Target, hydrogenase maturation factor HypA from Chrysiogenaceae: MHEFSLIQNLLQQCEYHAEQAGSHKVLAIHVSIGMMAGVEPELFKRAYDTFRQQTVCSDAELEIHWQPLELFCLQCASLTSLHEPRYSCQQCGSTSVRVEKGEDILLMRLEME

Starting nanobody, numbered sequentially along the chain: QVQLVEYGGGSVQAGGYLRLSCVASGSISGIEIMGWYRQAPGKERELVASISTSGIEVYADSVKGRFTISRDNAKNTVYLQMNSLKPEDTAVYYCAARLEDSRIPKYWGQGTQVTVSS

All structures and binding effects described here are computed predictions rather than measurements.

## E32W

In the E32W mutant, the binder's predicted hold on the target is far weaker than in the starting design, which remains the reference. E32 in CDR1 hydrogen-bonds to target Y16. Tryptophan removes the carboxylate and adds a bulky ring, and either change could explain why the mutant has no reliable placement on the target.

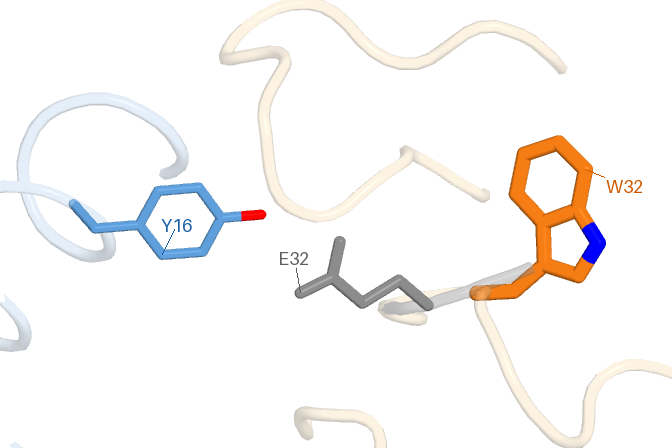
E32W laid onto the reference pose near target Y16, with the old side chain gray, the new one orange and target residues blue. These views use one predicted model apiece and draw its polar contacts as dashes; the text follows the consensus of the predictions, so the two can differ.

## R103K

The predicted effect of R103K on target engagement is negligible, so the reference stays. R103 in CDR3 forms a salt bridge with target E19. Lysine keeps the bridge and packs against E19, while binder S102 gains a backbone hydrogen bond to target Q20. Either positive side chain appears to serve.

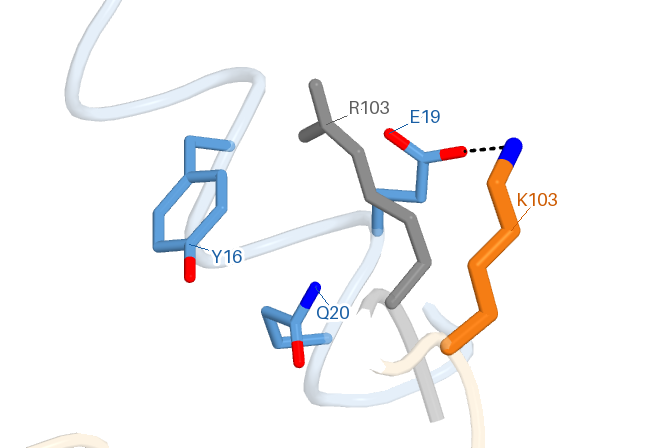
R103K with target Y16, E19 and Q20.

## I33F/E57D

I33F/E57D is predicted to be strongly destabilizing for binding and is dropped. In the reference, I33 in CDR1 rests against target Q20, and E57 in CDR2 makes backbone hydrogen bonds with target M108 and L110. The mutant's pose is uncertain. Phenylalanine may crowd Q20, or aspartate may suit the strand pairing poorly, but the two effects cannot be separated.

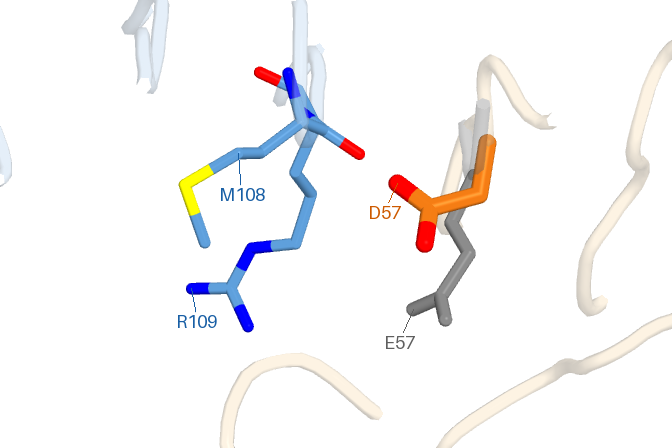
E57D with target M108 and R109.

## E57M

Predicted engagement of the target falls sharply with E57M, and no dependable complex emerges. Methionine could in principle make the same backbone bonds to target M108 and L110, so those contacts do not explain the loss. Removing a negative charge beside target R109 may contribute. E57 is retained.

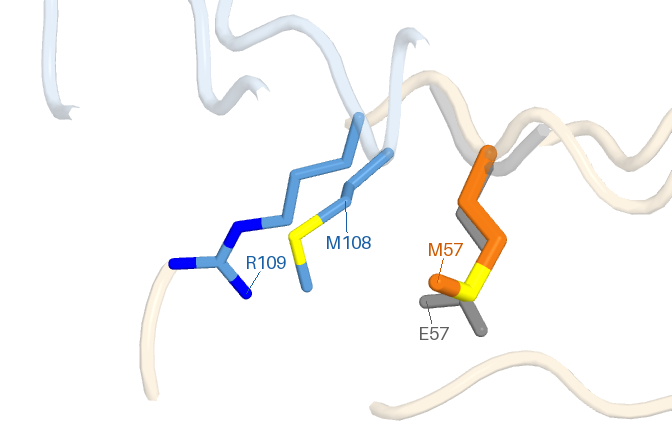
E57M with target M108 and R109.

## V58E/R98Q

Once V58E/R98Q is made, the binder is expected to grip far more loosely than the reference, and neither mutation is kept. V58 in CDR2 sits against target H17 and M112. R98 in CDR3 lies along target Q20 and hydrogen-bonds to it, including to its backbone. The mutant has no trustworthy pose. Burying a carboxylate beside M112 could be costly, though shortening residue 98 may also matter.

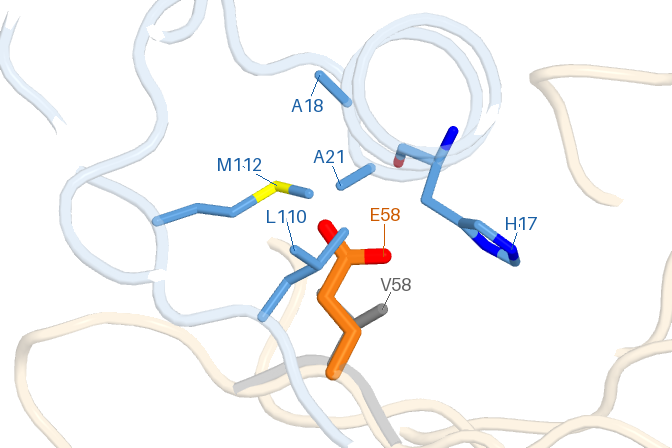
V58E laid onto the reference pose among target H17, A18, A21, L110 and M112.

## R103Y

Our model suggests that R103Y hinders recognition of the target, so R103 stays. The salt bridge to target E19 gives way to glancing contact with E19 and Q20. Binder S102 gains a backbone hydrogen bond to Q20, but this apparently does not make up for the charge pair that lysine preserves.

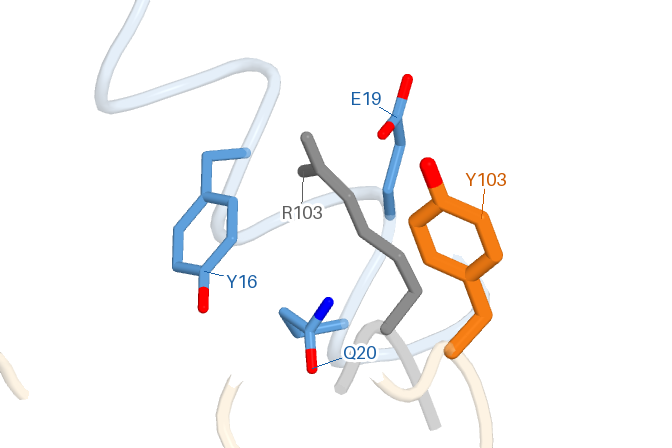
R103Y with target Y16, E19 and Q20.

## V58W

In the V58W mutant, the predicted hold is far weaker, and the reference is unchanged. Valine fits against target H17 and M112, where a helix meets a strand. Tryptophan leaves the binder without a credible pose, probably because its ring is too large for that space.

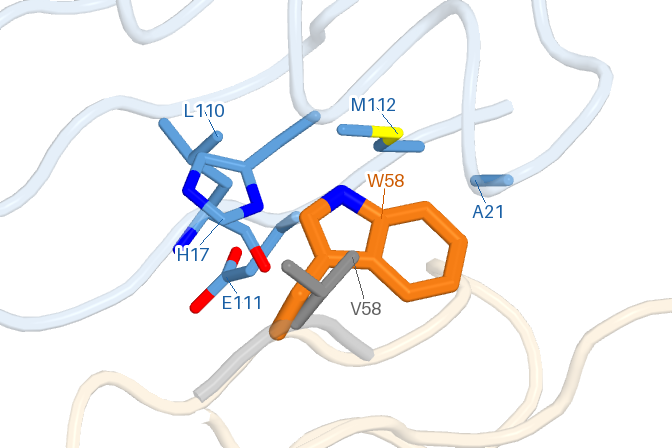
V58W laid onto the reference pose among target H17, A21, L110, E111 and M112.

## G55N/I56V

G55N/I56V improves predicted target engagement and becomes the reference. Both positions are in CDR2. Residue 55 only grazes target M108 before and after, and valine at 56 packs on target H17 and L107 as isoleucine does. The smaller side chain may fit more comfortably, but the contacts neither explain the gain nor assign it to one mutation.

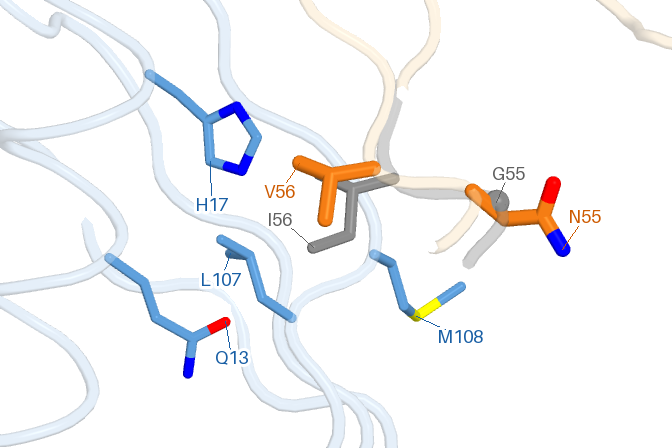
G55N/I56V with target Q13, H17, L107 and M108.

## R103Y on G55N/I56V

In this background, R103Y is predicted to be about neutral for binding and is not adopted. R103 has no persistent target contact in the new reference. Tyrosine brushes target E19, and binder E57 stops packing on target R109. The mutation probably costs less here because there is no salt bridge to lose.

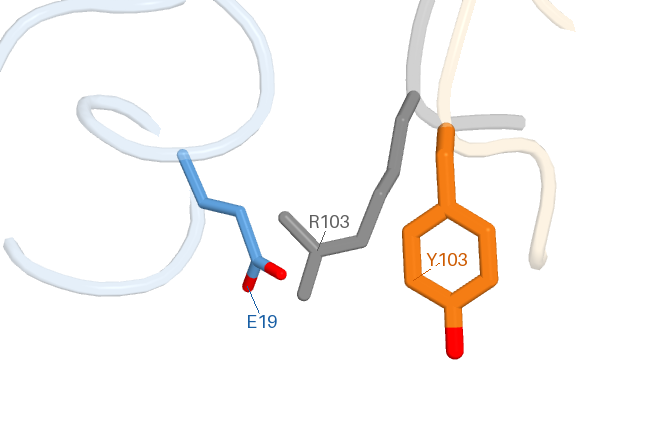
R103Y with target E19.

## R98K

Predicted engagement strengthens with R98K, which joins G55N/I56V in the reference. Lysine still packs on target Q20 and hydrogen-bonds to its backbone, but gives up arginine's other hydrogen bond to that residue. That bond is evidently dispensable. A slimmer positive side chain may sit more easily against the helix, although no new contact accounts for the gain.

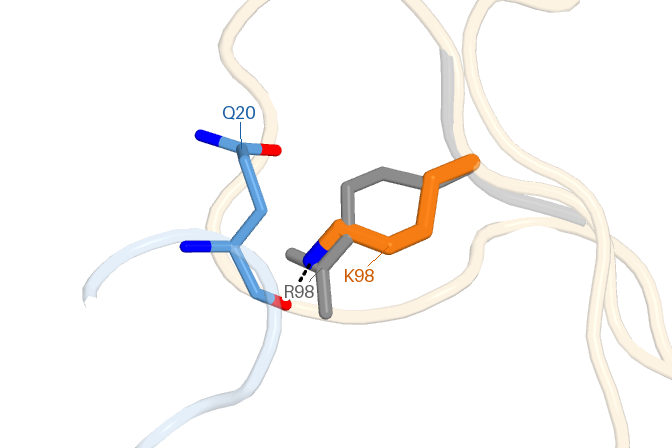
R98K with target Q20.

## S102G

With S102G in place, the binder is expected to grip about as tightly as the reference, which is retained. Serine and glycine at this CDR3 position both make only marginal contact with target Q20, suggesting that the hydroxyl contributes little.

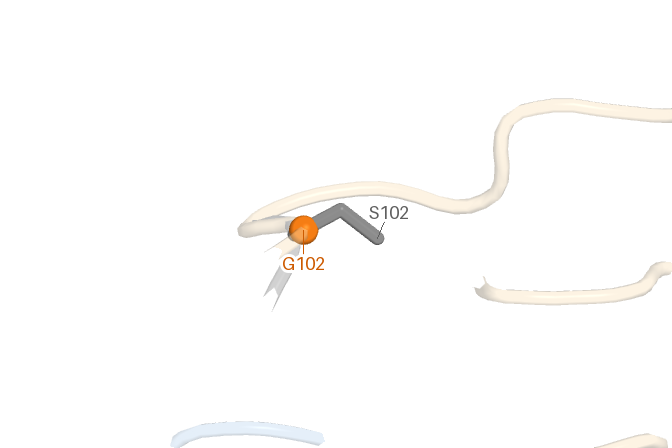
Close-up of S102G, with no target residue near enough to be drawn.

## V58L

Our model suggests that V58L impairs recognition, and valine stays. In the current reference V58 packs on target M112, whereas leucine reaches target H17, A21 and L110 as well. Touching more residues does not ensure a better fit. Leucine may crowd the site, as tryptophan seems to do more severely, and it lacks the β-branching that favors strand geometry.

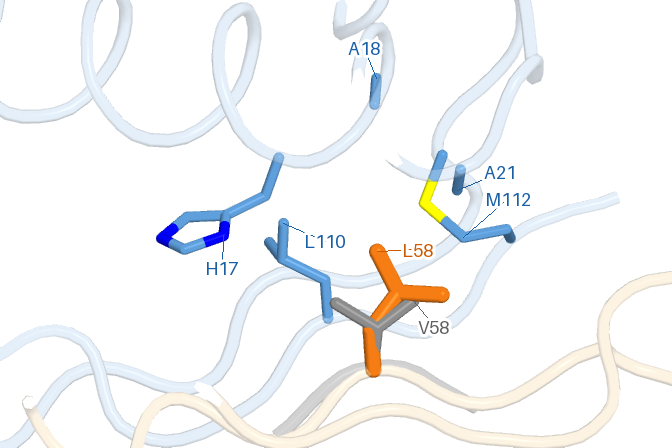
V58L with target H17, A18, A21, L110 and M112.

## V56R

The V56R mutant has a far weaker predicted hold and is discarded. Valine's packing on target H17 and L107 gives way to an unresolved pose. A long, charged side chain probably suits this partly hydrophobic patch poorly, given that it accommodates both valine and isoleucine.

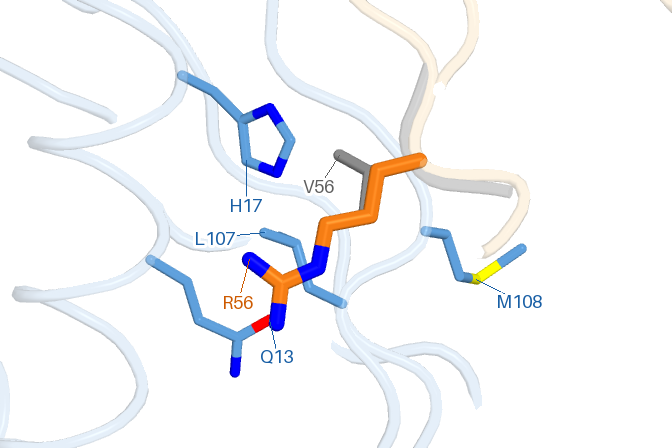
V56R laid onto the reference pose among target Q13, H17, L107 and M108.

## I33Q

I33Q reduces predicted engagement relative to the reference and is not kept. Isoleucine packs on target Q20, while glutamine only skims H17 and Q20, and neighboring binder E32 loses its packing on target Y16. Although Q20 is polar, it seems better served here by a firm nonpolar surface than by a flexible amide.

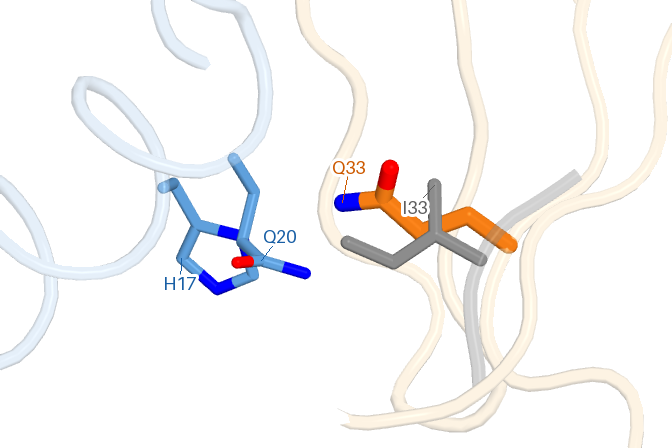
I33Q with target H17 and Q20.

## N55G

N55G is predicted to be roughly neutral for binding, so N55 stays. Both residues make only slight contact with target M108. Because this restores the starting glycine at no clear cost, I56V is the likelier source of the earlier G55N/I56V gain.

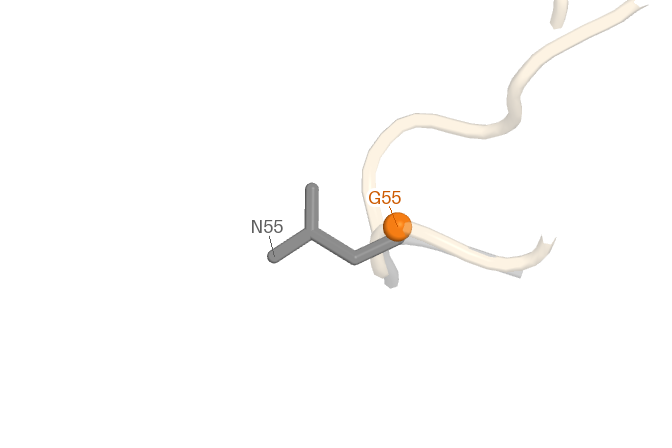
Close-up of N55G, with no target residue near enough to be drawn.

## K106T

Predicted engagement increases with K106T, and the mutation enters the reference. Neither residue at this CDR3 position touches the target consistently. In the binder's framework, K64 regains a salt bridge with target E111, and L47 loses its packing on target A21. Binder K98 also loses its hydrogen bond to the backbone of target Q20. The benefit is presumably indirect, perhaps through loop shape or charge.

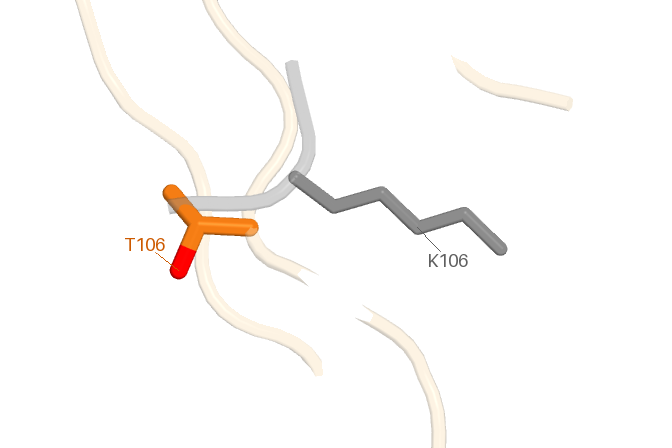
Close-up of K106T, with no target residue near enough to be drawn.

## Y59I/K98T

Once Y59I/K98T is made, the binder is expected to grip more loosely than the reference, so both mutations are dropped. At CDR2 position 59, isoleucine keeps tyrosine's packing on target R109 and its backbone bonds with L110 and M112, and adds contact with E111. T98 packs on target Q20, as lysine does, and adds a hydrogen bond. Binder S102 also bonds to Q20 through a backbone contact, and binder R103 bridges to target E19.

These additions do not explain the decline. Losing the aromatic ring or the lysine could be responsible.

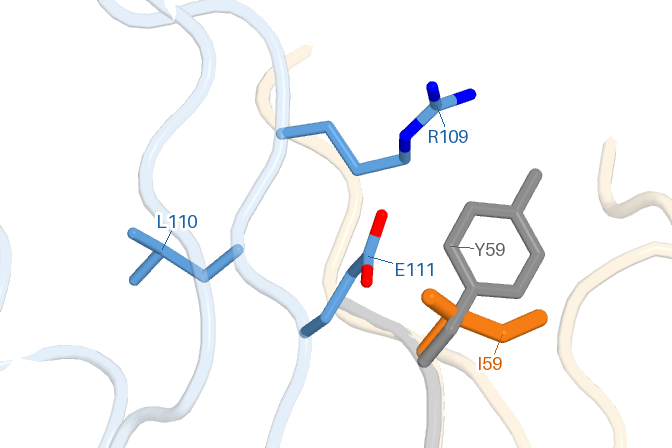
Y59I with target R109, L110 and E111.

## What the predictions favor

The best design is G55N/I56V/R98K/K106T, with a confidently modelled interface and far better predicted binding than the starting nanobody.

Final sequence: QVQLVEYGGGSVQAGGYLRLSCVASGSISGIEIMGWYRQAPGKERELVASISTSNVEVYADSVKGRFTISRDNAKNTVYLQMNSLKPEDTAVYYCAAKLEDSRIPTYWGQGTQVTVSS

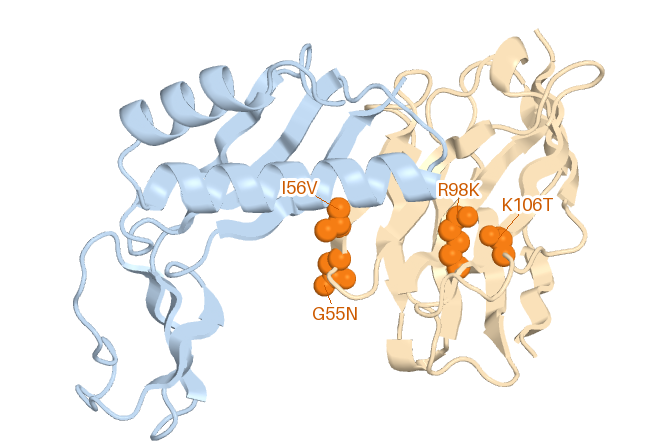
The final complex, with the target pale blue, the binder pale orange and side chains that differ from the start as orange spheres.

The predictions favor a binder that pairs with the target's strand through backbone hydrogen bonds, from E57 to target M108 and L110, from Y59 to L110 and M112, and from D61 to M112. E57 and Y59 also pack on target R109 and are best retained. Framework D61 rests on target L27, and K64 supplies a positive partner for target E111. D61 lies close to that same negative charge, a possible liability that remains untested.

Between the target's strand and helix, compact hydrophobic side chains fare best: V56 against H17 and L107, and V58 against H17 and M112. Along the helix, target Q20 is best met by nonpolar I33 and slim, positive K98. Away from direct contact, threonine is preferred to lysine at binder position 106. Positions 55 and 102 tolerate glycine, and charge at 103 appears to matter only when it bridges to target E19.

The changes to avoid are tryptophan at 32, glutamine at 33, arginine at 56, methionine at 57 and larger side chains at 58. Extra contacts alone are a poor guide to predicted binding on this target.